# Nanobody changes against a YgiT-type zinc finger protein

The starting design was a 121-residue nanobody (VHH) with no well-defined position on its target, a YgiT-type zinc finger domain-containing protein from unclassified Candidatus Altiarchaeales. All structures and outcomes here were computed, and none was measured experimentally.

Target sequence (possibly a single domain): MKKCAICGWKVKHKKVDIPALLKNKLLMIREVPADVCCECEEIYYTLEVARKLEAIEDKFMQGTIKPAPLKNAYELPLPA

Starting nanobody: QVQLVESGGRLVQTGGSLRLSCAASGDTSRLYRMGWFRQAPGKEREFVAAIELILGSTYYADSVAGRFTISRDNAKNTVALQMNSLKPEDTAIYYCAADGRYRTPDELYYWGQGTQVTVSS

Backbone model:
Amino acid sequence: MKKCAICGWKVKHKKVDIPALLKNKLLMIREVPADVCCECEEIYYTLEVARKLEAIEDKFMQGTIKPAPLKNAYELPLPA
Amino acid sequence: QVQLVESGGRLVQTGGSLRLSCAASGDTSRLYRMGWFRQAPGKEREFVAAIELILGSTYYADSVAGRFTISRDNAKNTVALQMNSLKPEDTAIYYCAADGRYRTPDELYYWGQGTQVTVSS
Repeated sequence: MKKCAICGWKVKHKKVDIPALLKNKLLMIREVPADVCCECEEIYYTLEVARKLEAIEDKFMQGTIKPAPLKNAYELPLPA
Repeated sequence: QVQLVESGGRLVQTGGSLRLSCAASGDTSRLYRMGWFRQAPGKEREFVAAIELILGSTYYADSVAGRFTISRDNAKNTVALQMNSLKPEDTAIYYCAADGRYRTPDELYYWGQGTQVTVSS
């Protein structure tokens, strides 16, 4: 796509890393081809890629794929 | 499939306030964002406000920032748009919209049927 569907500005085609919070699990999906708006930073996928991402999420939640452990991930509760 | 039903659109005076509501029903488990767009006669549809359903982050168009507030009631899959300090240029059909995590250009949003907001001078 040439222009952002929300704000009308230029998009750039690049690969992005997508964190997915799925119930109580965090999945990082790396090197996903996407169009990213230069102004509002909205991310757009082709239908084919979006379907692959949904299928990956489903398989992960079902336990049929075993991703590698995520390194350098941290959790910090907000102090009282 | 997801159904969105808007309510609350009506005629108000300049400087007035109005609260729009949108209820989502159906297969809502994959919804990632909900928000509002508007379309005035003879103009392109424009973004108004959105809220991310997991993180709660909110986003506003510059033309409404500081006047409009989007909020969510997680117990009812409902979002609301509180519109304060209304101006005649806010007159439009307001559409509730929702999408999943992975937006595509060909299927951007589930859409409601719209609710008319008219701001008179």

Residues are numbered sequentially along each chain, without an antibody numbering scheme. Each mutant was made from and compared with the baseline, the best design up to that point.

## 1. Positions 102 and 103

Changing Y to R at position 102 and R to K at position 103, both in CDR3, gave a predicted loss. A positive charge replaced an aromatic ring, but neither design docked reliably, so contacts could not explain the result.

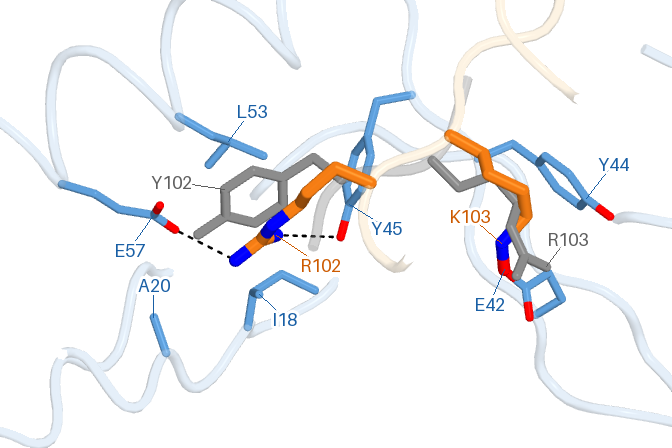
Y to R at 102 and R to K at 103 near target Y44, Y45 and E57, with old side chains gray, new ones orange and target residues blue. Here and below, any dashes link polar atoms that lie close in one sampled model; the text follows the consensus of the predictions, so the two can differ.

## 2. Positions 102 and 104

The mutant with Y to E at position 102 and T to D at position 104 scored below the baseline. Making CDR3 more acidic left its placement unresolved.

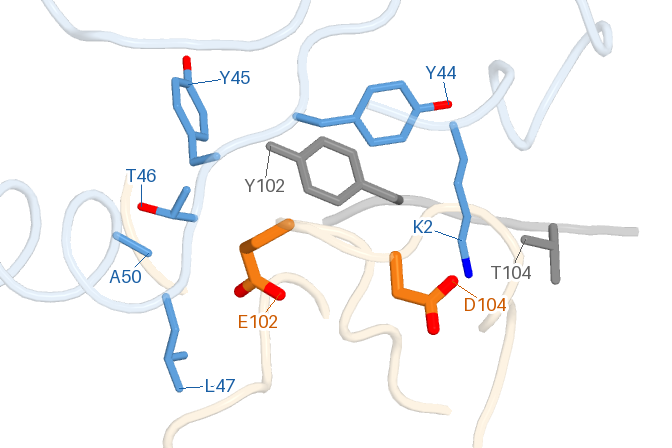
Y to E at 102 and T to D at 104 near target Y44, Y45 and L47, with the old binder laid onto the new pose.

## 3. Positions 33, 103 and 108

With R to I at position 33 in CDR1, R to Y at position 103 and L to F at position 108, the nanobody was predicted to bind worse. It gave up two positive charges for less polar side chains and still lacked a dependable pose.

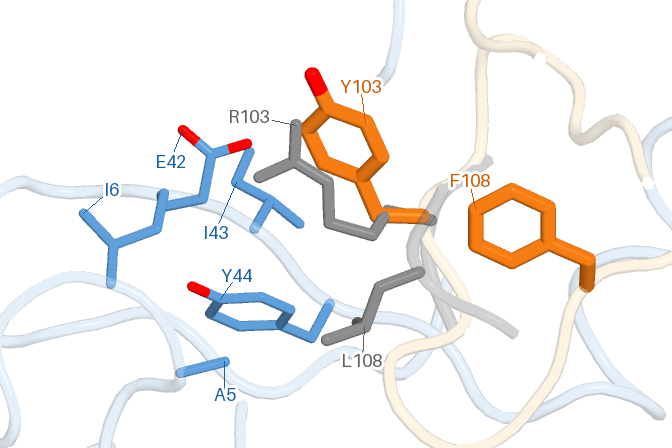
R to Y at 103 and L to F at 108 near target I6, E42 and Y44.

## 4. Positions 102 and 108

Changing Y to I at position 102 and L to I at position 108 produced a predicted loss. These β-branched residues left the docking uncertain, and the starting design remained the baseline.

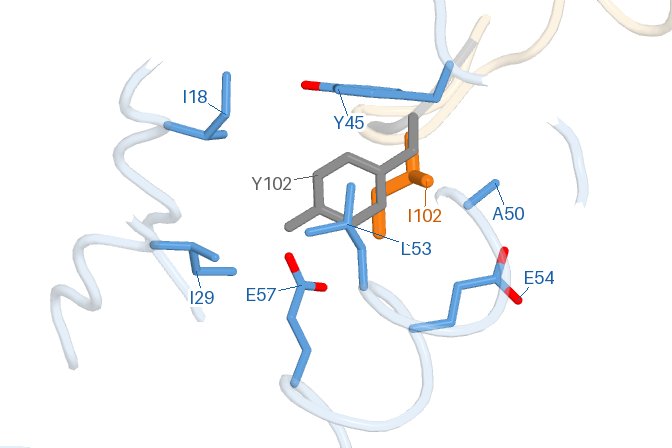
Y to I at 102 near target I18, L53, E54 and E57.

## 5. Positions 59, 99 and 100

After Y to I at position 59 in CDR2, with D to R at position 99 and G to Q at position 100 in CDR3, the modelled interface improved greatly. A defined pose emerged, and this mutant became the baseline.

Binder R99 formed a salt bridge with target E42 and packed against E42 and Y44, both on a strand. Binder I59 rested on target E41, while Q100 made no consistent contact. Reversing the charge at 99 plausibly replaced repulsion from E42 with attraction, although its contribution was not isolated.

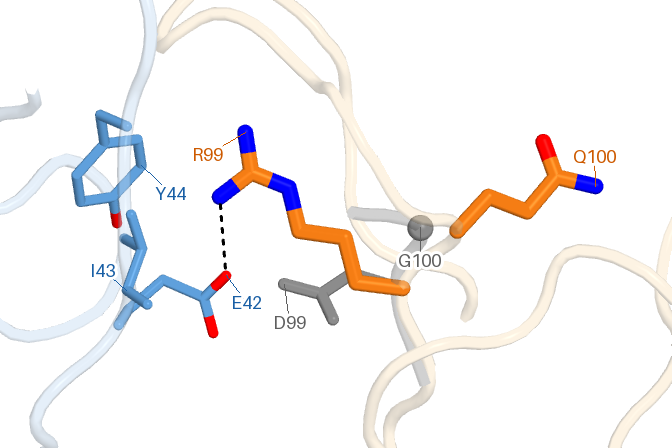
D to R at 99 and G to Q at 100 near target E42, I43 and Y44, with the old binder laid onto the new pose.

## 6. Positions 32, 101 and 109

Combining Y to F at position 32, R to Y at position 101 and Y to F at position 109 caused a large predicted loss. The pose became uncertain. In the baseline, binder Y32 had grazed target I43, R101 had formed a salt bridge with E57, and Y109 had packed on I6 and E42 while hydrogen-bonding to E42. Removing a charge and two hydroxyls probably cost polar contacts with this acidic surface.

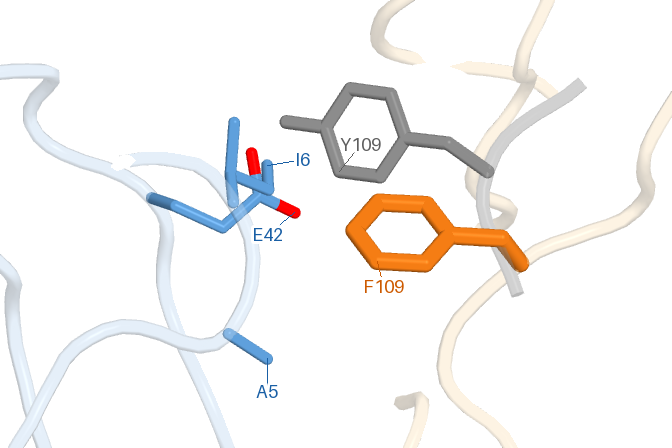
Y to F at 109 near target A5, I6 and E42.

## 7. Positions 33 and 109

The mutant carrying R to S at position 33 and Y to T at position 109 scored far below the baseline. It could no longer be placed reliably. Binder R33 had lain against target E42, formed a salt bridge with it and hydrogen-bonded to the backbone of C40 and E41. Serine and threonine were probably too short to replace R33 and Y109 around E42.

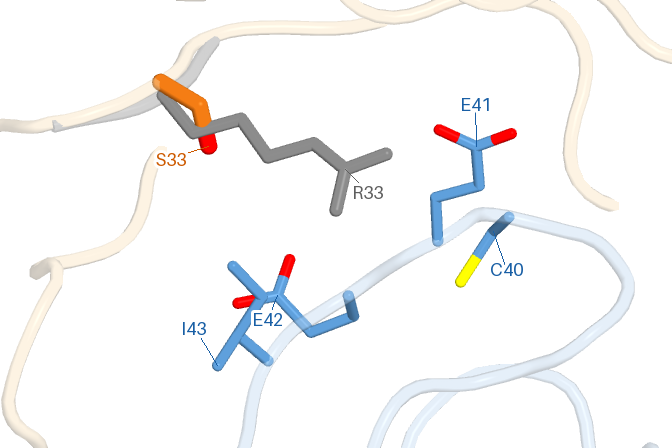
R to S at 33 near target C40, E41 and E42, with the mutant laid onto the earlier pose.

## 8. Positions 30 and 105

With R to G at position 30 in CDR1 and P to N at position 105, the modelled interface deteriorated. Glycine gave up the salt bridge to E54 on the target helix. Binder N105 kept proline's packing on target M1 and Y44, and R99 gained a hydrogen bond to the target's I43 backbone. The missing charge pair or a more flexible CDR3 may have outweighed that bond.

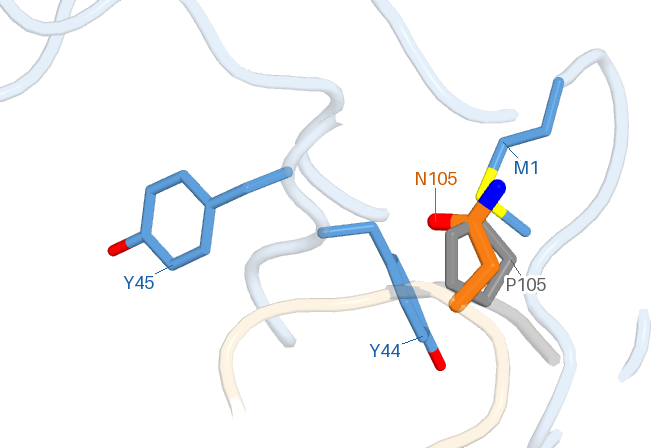
P to N at 105 near target M1, Y44 and Y45.

## 9. Positions 59 and 104

A predicted loss followed I to Y at position 59 and T to I at position 104. The restored tyrosine still packed on target E41, but I104 lost threonine's contact with target L47, and binder L55 separated from target L26. Binder R99 gained a hydrogen bond to the target's I43 backbone, apparently too little to offset the reduced packing.

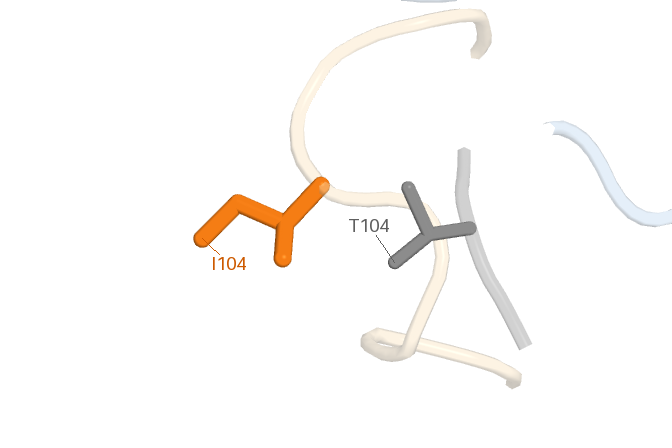
T to I at 104, with the old binder laid onto the new pose and no target residue close enough to draw.

## 10. Positions 99, 104 and 109

Changing R to M at position 99, T to F at position 104 and Y to D at position 109 gave a mutant predicted to bind much worse. No clear pose remained. Methionine could not form the salt bridge to target E42, aspartate likely repelled that glutamate, and phenylalanine may have crowded target L47.

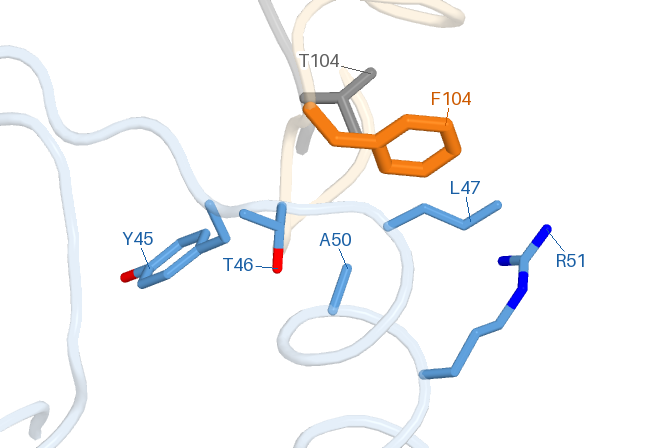
T to F at 104 near target Y45, T46, L47 and A50.

## 11. Positions 30, 101 and 104

The modelled interface deteriorated sharply with R to S at position 30, R to P at position 101 and T to S at position 104. Docking became ambiguous. The two arginines had paired with target E54 and E57, so the binder probably lost much of its hold on the helix. Proline may also have distorted CDR3.

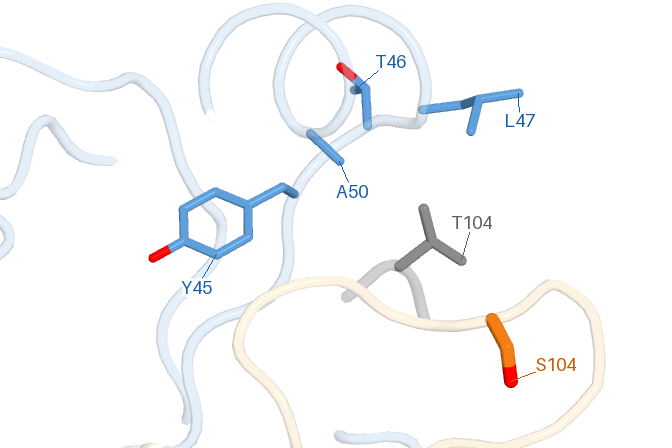
T to S at 104 near target Y45, T46 and L47, with the mutant laid onto the earlier pose.

## 12. Positions 55 and 102

Changing L to M at position 55 in CDR2 and Y to L at position 102 brought a large predicted loss. Binder M55 retained the packing on target P19 and L26. Binder Y102 had covered target A50, L53, E54 and E57 and hydrogen-bonded to E57, whereas leucine only brushed Y45 and A50. The salt bridge from binder R30 to E54 also disappeared, suggesting that the tyrosine helped seat the binder against the helix.

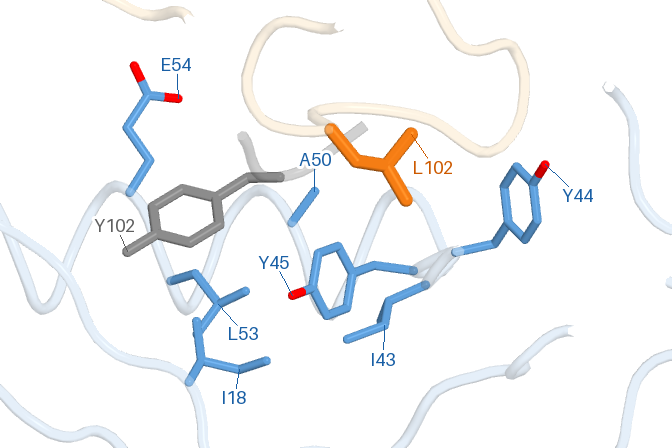
Y to L at 102 near target Y45, A50, L53 and E54.

## 13. Positions 59 and 103

The mutant with I to Y at position 59 and R to M at position 103 scored below the baseline. Binder Y59 still met target E41, and M103 kept the backbone-to-backbone hydrogen bond with target Y45. These preserved contacts did not explain the result, though losing a positive charge near an acidic surface may have contributed.

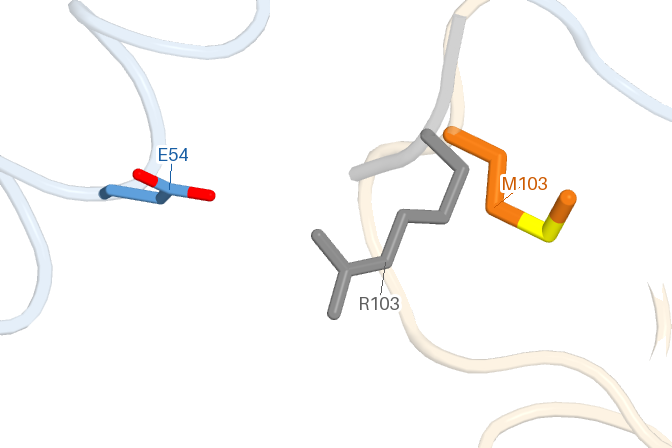
R to M at 103 near target E54.

## 14. Positions 52, 103 and 104

With E to N at position 52 in CDR2, R to F at position 103 and T to I at position 104, the nanobody was predicted to bind far worse. Binder N52 lost a marginal contact with target P19. Binder F103 kept its backbone bond and added packing on target I6, E42 and Y44, while I104 and Y102 both gained contact with target Y45. However, binder R99 lost its packing on target Y44, as did L55 on L26. The new hydrophobic contacts may have displaced more useful ones.

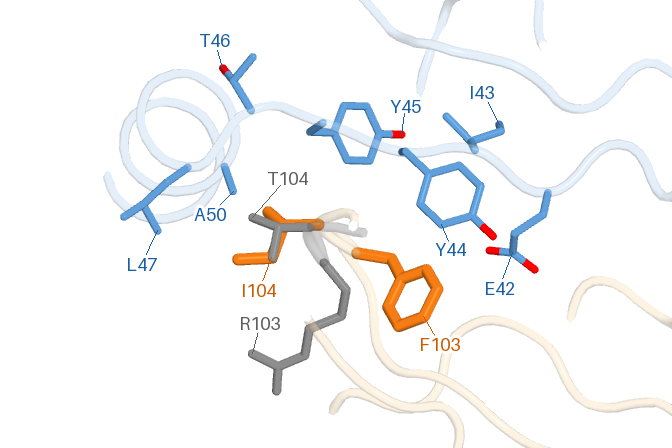
R to F at 103 and T to I at 104 near target E42, Y44, Y45 and L47.

## 15. Positions 104 and 108

Changing T to G at position 104 and L to G at position 108 yielded a large predicted gain. This mutant became the baseline.

Binder G104 gave up the packing on target L47 and only skimmed Y44 and Y45, while position 108 had no persistent contact before or after. Elsewhere, binder Y32 and R99 gained hydrogen bonds to the target's I43 backbone, and Y102 reached target I18. Glycine's small size and backbone freedom may have let CDR3 settle more closely, though neither change was tested alone.

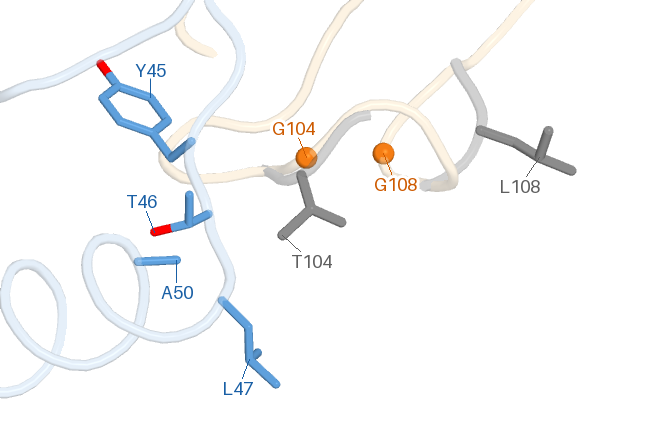
T to G at 104 and L to G at 108 near target Y45, T46, L47 and A50.

## 16. Positions 30 and 102

The mutant with R to K at position 30 and Y to I at position 102 scored far below the baseline. Despite its charge, binder K30 made only glancing contact with target E54. Binder I102 packed on E54 alone, losing I18, L53 and the hydrogen bond to E57. Binder R103 lost its salt bridge to E54 and backbone bond to target Y45, and Y32 its bond to target I43. Charge and hydrophobicity alone apparently could not replace the shapes of arginine and tyrosine.

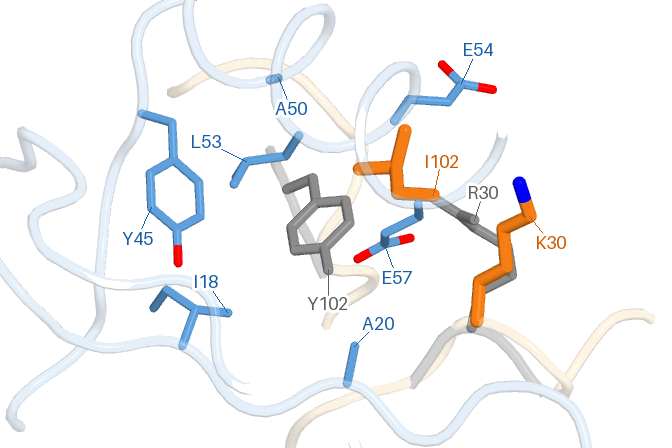
Y to I at 102 and R to K at 30 near target I18, L53, E54 and E57.

## The final design and the target's preferences

Mutant 15 was the best overall, scoring far above the start with a confidently predicted interface. It carried I59, R99, Q100, G104 and G108.

Final nanobody: QVQLVESGGRLVQTGGSLRLSCAASGDTSRLYRMGWFRQAPGKEREFVAAIELILGSTIYADSVAGRFTISRDNAKNTVALQMNSLKPEDTAIYYCAARQRYRGPDEGYYWGQGTQVTVSS

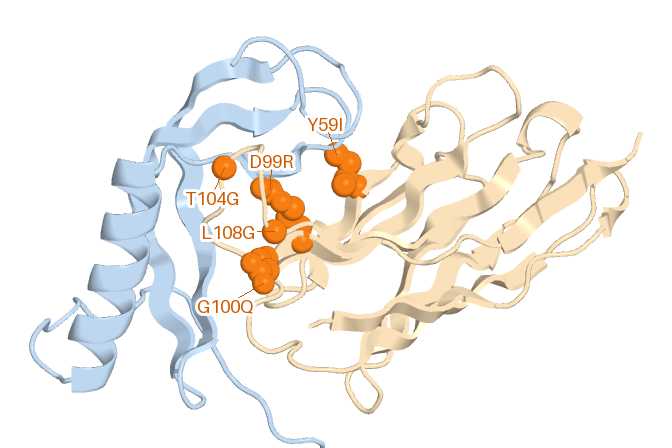
The whole final complex, with the target pale blue, the binder pale orange and side chains that differ from the start as orange spheres.

The predictions favored arginines facing the target's glutamates: binder R33 and R99 at E42, R30 and R103 at E54, and R101 at E57. They also favored tyrosine at 102, spanning target I18 and the helix, at 32, hydrogen-bonding to E42 and the I43 backbone, and at 109, against I6.

Hydrophobic packing completed the modelled interface. Binder I54 and L55 met the target's P19, L21 and L26 patch, I59 met E41, and P105 met M1 and Y44. From the framework, F37 and W111 packed on target I6, R45 bonded to its backbone, and F47 lay against E39 and C40.

With the caveat that changes were always tested in combination, the predictions favored glycine at 104 and 108. They argued against removing the interface arginines, replacing Y102 or Y109, returning to tyrosine at 59, or placing bulky or acidic side chains at 104.